# Reshaping a nanobody against a probable iron-trafficking protein

The starting design was a nanobody, a single antibody domain, set against the probable Fe(2+)-trafficking protein of Stutzerimonas stutzeri. Every structure and binding effect described here was predicted by computer rather than measured.

Target sequence: MTRTVNCRKYNQELPGLERPPFPGQKGEDIYNNISRQAWDDWQKHQTMLINERRLNMMNAEDRKFLQGEMDKFFSGEDYAKAEGYVPPSE

Starting nanobody: QVQLVESGGGMVQPGGSLRLSCAASGFDLEYYFNSWVRRAPGKGPEWVSTIGQDGFNINYADSVKGRFTISRDNAKNTLYLQMNSLKPEDTALYYCAAVGLFEEPIHWGQGTQVTVSS

Predicted complex (target, then binder):
């Protein structure tokens, strides 16, 4: 049976992740509240942000930028967008 | 206890190749951004390359583009750096790092020495 969650991003029951994407409270929150589809969509968005803005993960300010963008992305708030990205219907 | 252990360094002539490995234990590399950073004697750290959590977000310092290739084998929990066309300027202690978006501090290995000389 595929595990489901009430996905915060898409506000419906959808298949969830098999395990938390990273350790700690934030990873547990995503595991419990974010669908696999929403997580996969974030991964695409994160990749576009890094490439388009030339972010460097060794840079603390760039890490903080991505932290904020992840929170916005999963909450449905306005977030930084890469050119040509079209999010799923909300 | 999290640990990163680099290996594969050594002495090589200019134009030669080496493949560095970085084996992780205590955590999964796939949930982190993974980087190679090098430090030449008496110099500060220089970022070399990063591979993202999805495996497709790969970036290189201009000084190594076209010569170095970063990769990760998630099943072996190991990060790699293939270094080709090595130059004396590549001589350095090479570290791997695992960078968690919500985790401090950055996890570092102990380094592996690469020496390129005639």
């Amino acid at each position: 049976m595929t595990r489901t969650v009430n996905c915060r991003k898409y506000n419906q029951e959808l298949p969830g992740l098999e395990r938390p994407p990273f350790p700690g409270q934030k990873g547990e929150d995503i595991y419990n509240n974010i669908s696999r589809q929403a997580w996969d969509d974030w991964q695409k968005h994160q990749t576009m942000l890094i490439n388009e803005r030339r972010l460097n993960m060794m840079n603390a300010e760039d890490r903080k930028f991505l932290q904020g963008e992840m929170d916005k992305f999963f909450s449905g708030e306005d977030y930084a967008k890469a050119e040509g990205y079209v999010p799923p219907s909300e | 206890q999290v640990q990163l252990v680099e290996s594969g360094g050594g002495m090589v002539q200019p134009g030669g190749s080496l493949r560095l490995s970085c084996a992780a234990s205590g955590f999964d590399l796939e949930y982190y951004f993974n980087s190679w950073v090098r430090r030449a004697p008496g110099k500060g750290p220089e970022w070399v390359s990063t591979i993202g959590q999805d495996g497709f977000n790969i970036n290189y310092a201009d000084s190594v583009k076209g010569r170095f290739t970063i990769s990760r084998d998630n099943a072996k929990n190991t990060l790699y750096l293939q270094m080709n066309s090595l130059k004396p300027e590549d001589t350095a202690l090479y570290y791997c790092a695992a960078v968690g978006l919500f985790e401090e501090p950055i996890h570092w290995g102990q380094g592996t020495q690469v020496t390129v000389s005639s």

Residues are numbered sequentially along each chain, without an antibody numbering scheme.

All three binding loops met the target. In CDR1, D28 and E30 formed salt bridges with target R19, while Y31 hydrogen-bonded to that arginine and lay against it and target P21. The binder's F33 nestled among target Q46, I50 and M57. In CDR2, Q53 hydrogen-bonded to target Q46, and N57 rested on the helical target residues T47 and I50.

In CDR3, V99 met target M57, M58 and R63, and L101 lay along target R63, L66 and Q67. Its neighbor F102 reached target F22, K26, Q67 and M70, and the binder's E104 paired with target R63. The binder's I106 and framework residue W108 both leaned on target M58.

## Y32K

Putting Y32K into the binder left predicted affinity about where it was. The CDR1 tyrosine had only grazed target P23, and the lysine found no lasting partner. Elsewhere, binder A97 picked up contact with target M58, while binder Q53 lost its hydrogen bond to target Q46. The change was not kept.

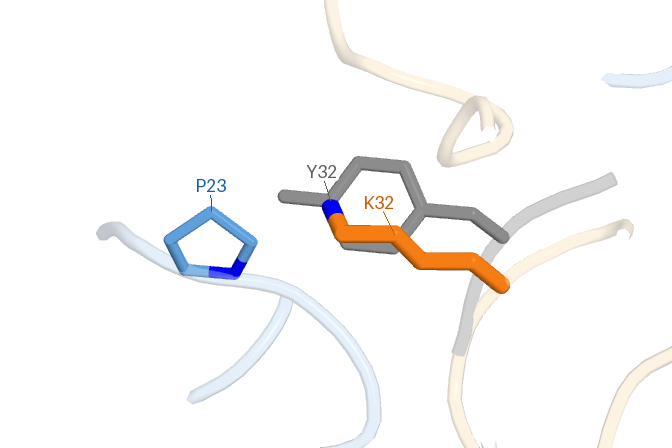
Y32K beside target P23, with the old side chain in gray, the new one in orange and target residues in blue. Each close-up shows one of several predicted models, with close polar atoms joined by dashes; the text follows the consensus of the predictions, so the two can differ.

## D54N

The prediction for D54N was essentially unaltered binding. Both aspartate and its uncharged counterpart brushed target Q43 from CDR2, so the charge seemed dispensable. A new hydrogen bond from binder N57 to the backbone of target T47 brought no clear benefit, and the starting design stayed.

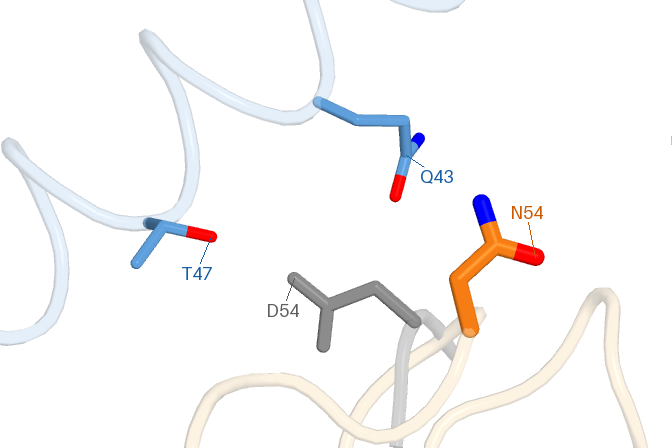
D54N with target Q43 and T47.

## N59S

The N59S mutant was expected to bind about as avidly as the best design so far. This CDR2 asparagine had only skimmed target I50 and N51, so little was apparently lost when the shorter serine fell out of contact. Asparagine was retained.

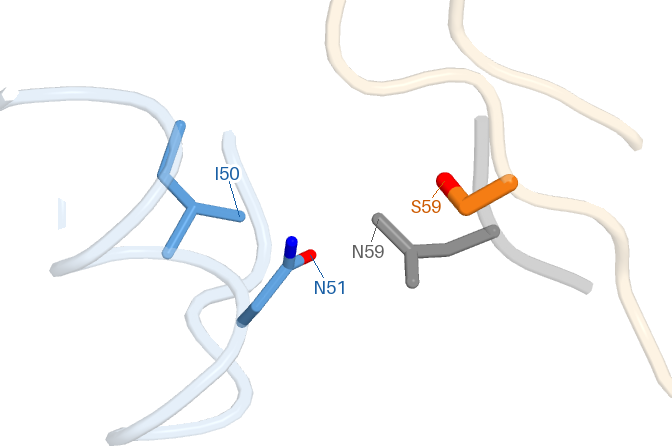
N59S near target I50 and N51.

## F33V

With F33V in the binder, the complex was predicted to be far less stable. The phenylalanine had fitted against target Q46, I50 and M57, and with valine the nanobody could not be placed reliably. A short, branched side chain probably could not fill the space occupied by the ring. F33 stayed.

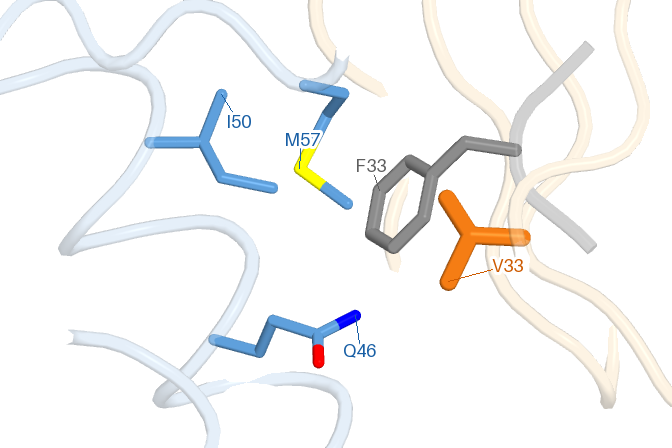
F33V with target Q46, I50 and M57.

## N57Y

For N57Y, computed binding was flat. Asparagine had rested on target T47 and I50, whereas tyrosine lay on I50 and N51. The larger side chain seemed to trade one part of the helix for another, and it was not adopted.

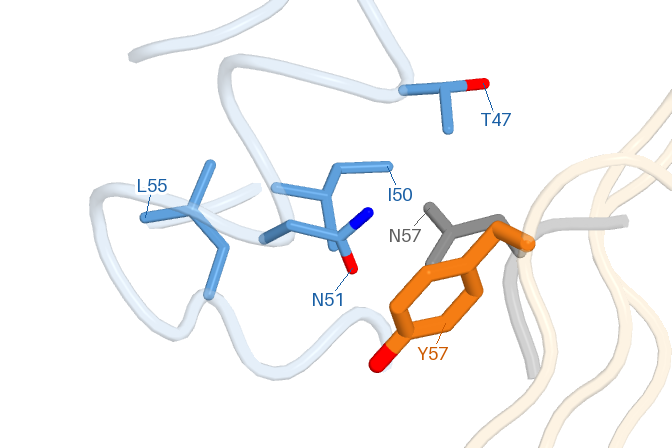
N57Y alongside target T47, I50, N51 and L55.

## Y31D

When Y31D went into the binder, predicted affinity rose. Tyrosine had offered target R19 a hydrogen bond and lain against R19 and P21. Aspartate formed a salt bridge with the arginine instead, and a negative charge plausibly suited that positive side chain better.

Elsewhere, binder N59 gained a hydrogen bond to target N51 and binder A97 met target M58, while binder Q53 lost its bond to target Q46. This mutant became the best design so far, and Y31D was carried forward.

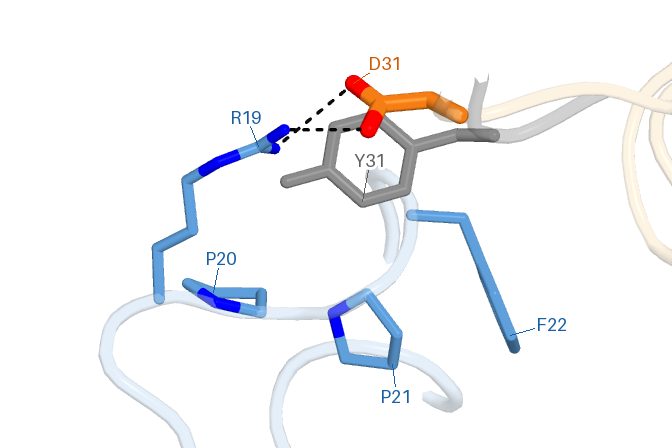
Y31D with target R19, P20, P21 and F22.

## F33Y

Modelling F33Y gave impaired binding relative to the Y31D design. Tyrosine kept the ring's contacts with target Q46, I50 and M57 and even added a hydrogen bond to Q46, so the contacts alone did not explain the loss. Perhaps stripping water from the hydroxyl cost more than the new bond repaid. The change was dropped.

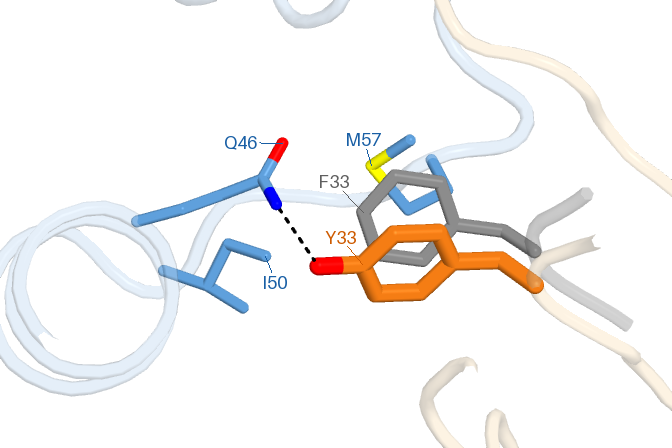
F33Y among target Q46, I50 and M57.

## D54L

The binder with D54L was expected to hold the target less tightly than the best design so far. A faint contact with target Q43 gave way to a faint one with target W39, and binder N59 lost its hydrogen bond to target N51. The greasy leucine probably found too little surface to bury itself against, and it was not kept.

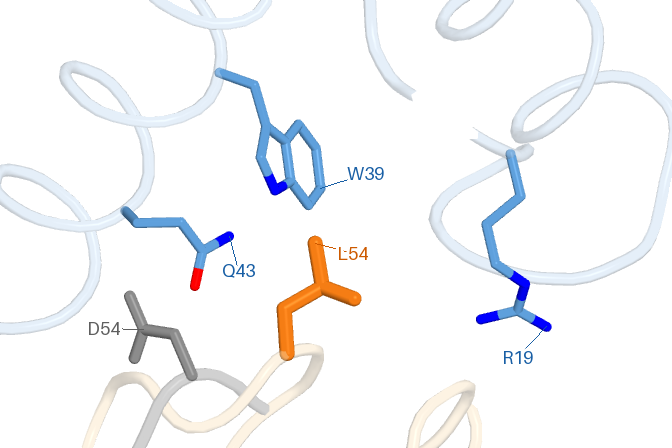
D54L with target R19, W39 and Q43.

## E104D

Once the binder acquired E104D, the modelled complex was less stable. Glutamate had formed a salt bridge from CDR3 to target R63. Aspartate carried the same charge but made no lasting contact, presumably because it was one carbon too short. The bond between binder N59 and target N51 also disappeared, and E104 was retained.

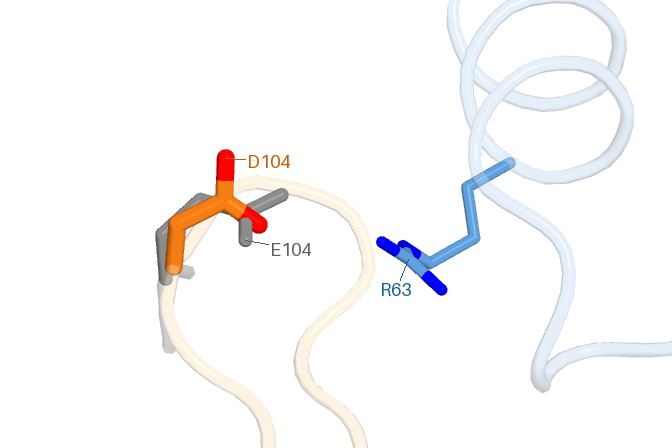
E104D and target R63.

## L101T

The call for L101T was that predicted binding went sharply down. Leucine had lain against target R63, L66 and Q67, with its backbone hydrogen-bonded to Q67. With threonine, no trustworthy arrangement of the complex emerged. The smaller, more polar residue likely could not replace leucine's hydrophobic fit along the helix, so L101 stayed.

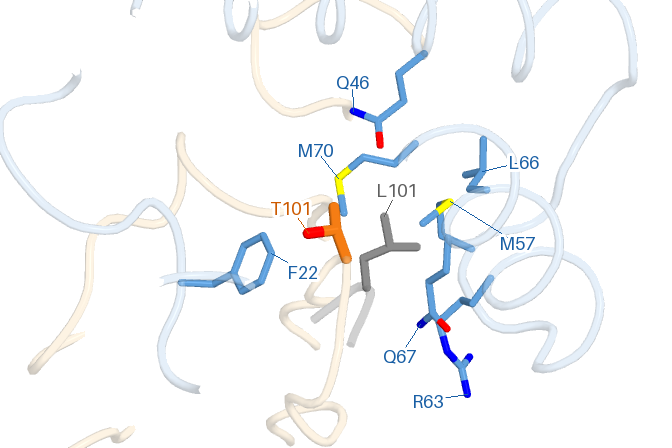
L101T with target residues including R63, L66, Q67 and M70.

## N57L

Introducing N57L raised predicted affinity. Leucine sat on target T47 and I50 just as asparagine had, but its hydrocarbon side chain was probably a better match for the isoleucine and the threonine's methyl group. Although binder A97 lost contact with target M58, this became the best design so far, carrying both Y31D and N57L.

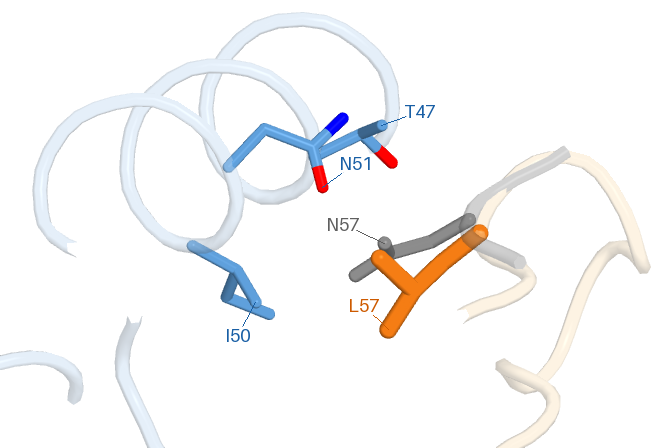
N57L against target T47, I50 and N51.

## E30Q and F33H

The computed result for E30Q with F33H was severely impaired binding. Neutral Q30 only grazed target R19, where glutamate had made a salt bridge. H33 hydrogen-bonded to target Q46 and still met M57, but no longer covered I50. Either the lost charge or the smaller, more polar ring could have been responsible, and neither change was kept.

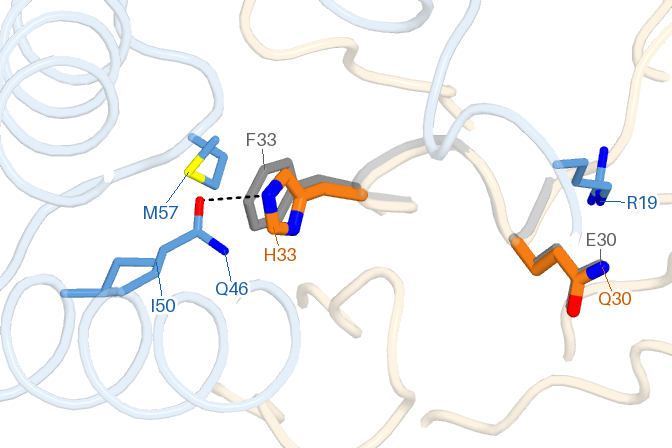
E30Q and F33H with target R19, Q46, I50 and M57.

## E30S and Y32N

The mutant with E30S and Y32N was predicted to bind less avidly than the best design so far. Serine gave up the salt bridge to target R19, and asparagine lost the tyrosine's light touch on target P23. Farther away, binder E104 lost its salt bridge to target R63, while binder V99 gained contact with that arginine and binder Q53 bonded to target Q46.

Losing the acid at position 30 was a plausible cause, though it was never tested alone. The pair was discarded.

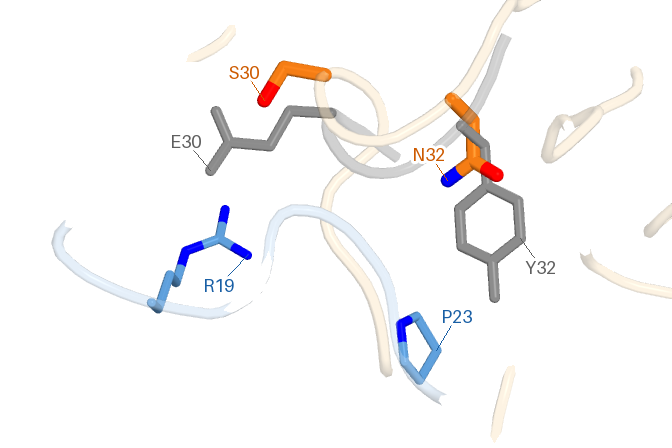
E30S and Y32N near target R19 and P23.

## Y32F and Q53F

With Y32F and Q53F together, the complex was computed to be much less stable. F32 lost the slight contact with target P23. The binder's Q53, which in the best design so far hydrogen-bonded to the backbone of target P21, became a ring resting on target W39 and Q43. That packing may have been a poor exchange for a polar bond, but the two changes could not be separated. Both were dropped.

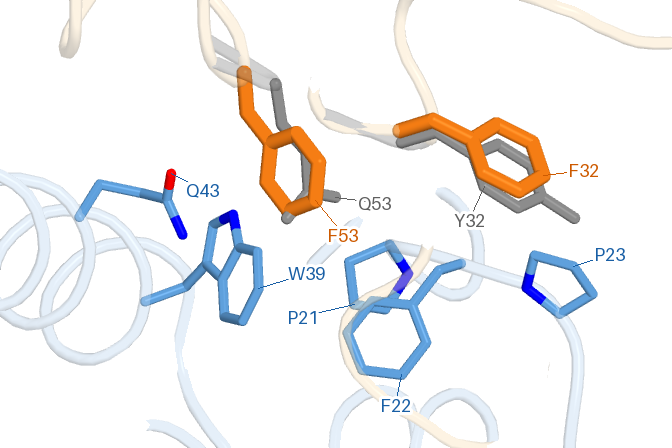
Y32F and Q53F with target P21, F22, P23, W39 and Q43.

## D54A

For D54A, predicted binding was down. By this stage the aspartate rested against target Q43, and alanine lost that contact, although binder F56 picked it up. Since asparagine had been tolerated and leucine had not, position 54 seemed to prefer a polar side chain. D54 remained.

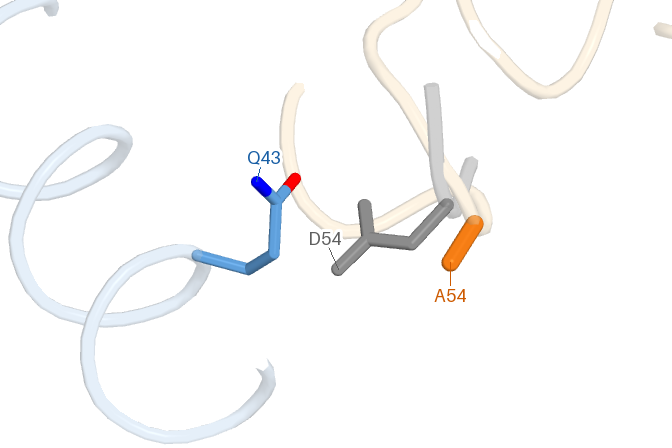
D54A beside target Q43.

## D28L and F56K

When D28L and F56K entered the binder together, predicted affinity climbed. Leucine gave up the aspartate's salt bridge and merely brushed target R19, while neither phenylalanine nor lysine at CDR2 position 56 held on to the target. Binder Q53 regained its hydrogen bond to target Q46.

These contacts did not readily explain the gain, and neither change could be credited alone. Both were carried forward with Y31D and N57L in the new best design so far.

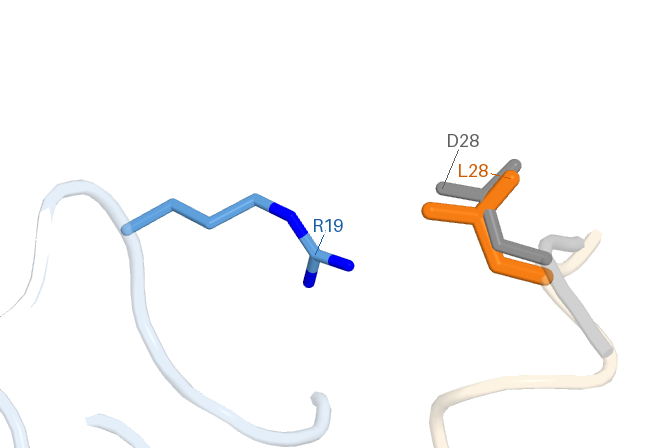
D28L beside target R19.

## L57D

The prediction for L57D was greatly weakened binding. Leucine had covered target T47 and I50, whereas aspartate touched and hydrogen-bonded to T47 but left I50. Binder N59 also lost its bond to target N51. New contacts from binder S35 and A97 to target M58, and from binder W47 to target N56, did not compensate.

A charge was probably unwelcome on a patch that had accepted asparagine and tyrosine and favored leucine. L57 stayed.

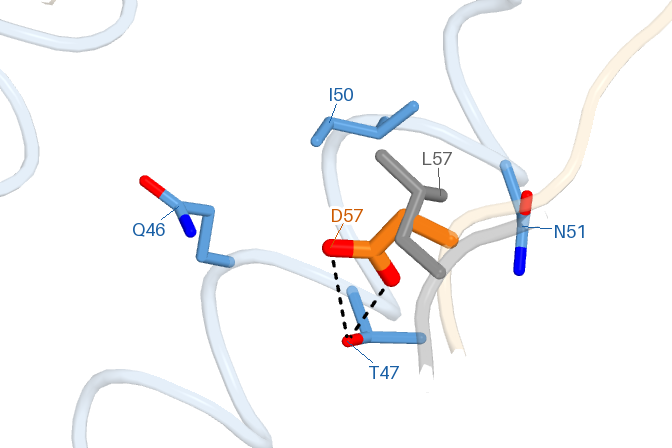
L57D with target Q46, T47, I50 and N51.

## I106P

The I106P mutant was expected to bind about as tightly as the best design so far. Isoleucine had leaned on target M58 and R63, while proline only skimmed R63. Binder A97 came into contact with target M58, which may have offset the loss. The change was not adopted.

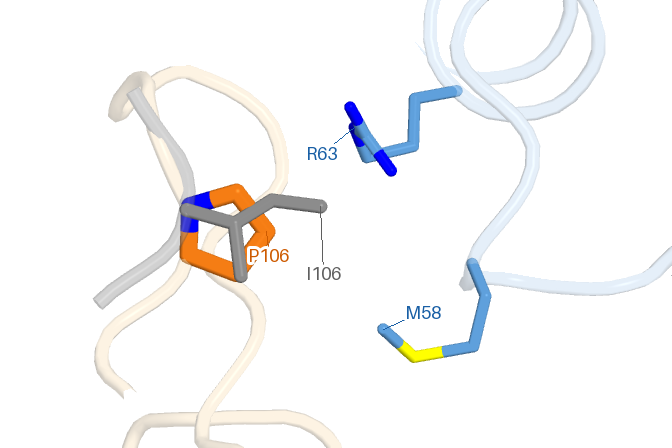
I106P near target M58 and R63.

## N59Y and I106W

Given N59Y and I106W, the binder formed a far less stable complex in the prediction. Y59 exchanged a hydrogen bond to target N51 for contact with target I50. W106 met target M58 and R63 as isoleucine had, and binder Q53 lost its bond to target Q46. Lost hydrogen bonds or added bulk might have explained the drop, but neither change was isolated, and neither was kept.

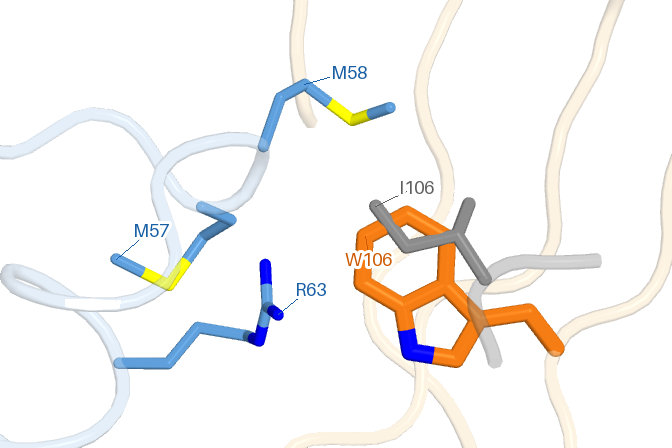
I106W with target M57, M58 and R63.

## The final design: D28L, Y31D, F56K and N57L

The best design overall combined D28L, Y31D, F56K and N57L. It was predicted to bind far better than the starting nanobody, and its interface was modelled with confidence.

Final nanobody: QVQLVESGGGMVQPGGSLRLSCAASGFLLEDYFNSWVRRAPGKGPEWVSTIGQDGKLINYADSVKGRFTISRDNAKNTLYLQMNSLKPEDTALYYCAAVGLFEEPIHWGQGTQVTVSS

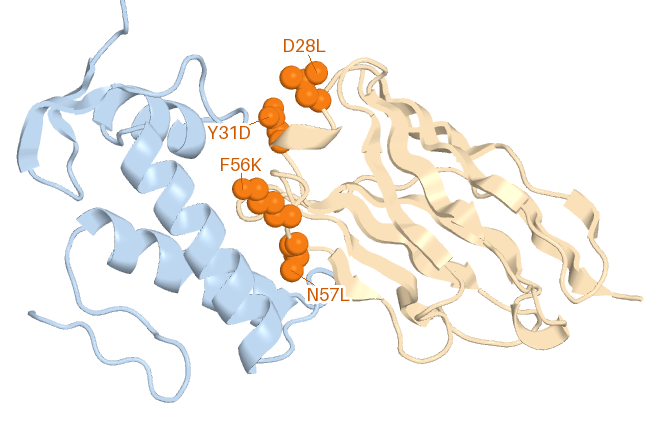
The whole final complex, with the target in pale blue, the binder in pale orange and the side chains that differ from the start as orange spheres.

## What this target wants from a binder

The predictions favored well-fitted hydrophobic side chains on the target's helices: phenylalanine at binder position 33 against target Q46, I50 and nearby M57, leucine at 57 on target T47 and I50, and leucine at 101 along target R63, L66 and Q67. Binder F102 extended this surface, and binder V37, V99, I106 and W108 gathered around target M58. Of those supporting residues only I106 was varied, and it tolerated proline.

Around target R19, the predictions favored aspartate at binder position 31 and probably glutamate at 30, whereas the acid at 28 could go, at least alongside F56K. Polar residues suited binder position 54, and binder Q53 and N59 ended up hydrogen-bonded to target Q46 and N51. Glutamate fared better than aspartate at 104, although its salt bridge was not among the final contacts.

The changes to avoid, by these predictions, were shrinking F33 or adding polarity to it, replacing L101 with a small polar residue, putting an acid at 57 and making 54 nonpolar. New aromatic rings at 53, 59 and 106 also deserved caution, though each was tried only as part of a pair.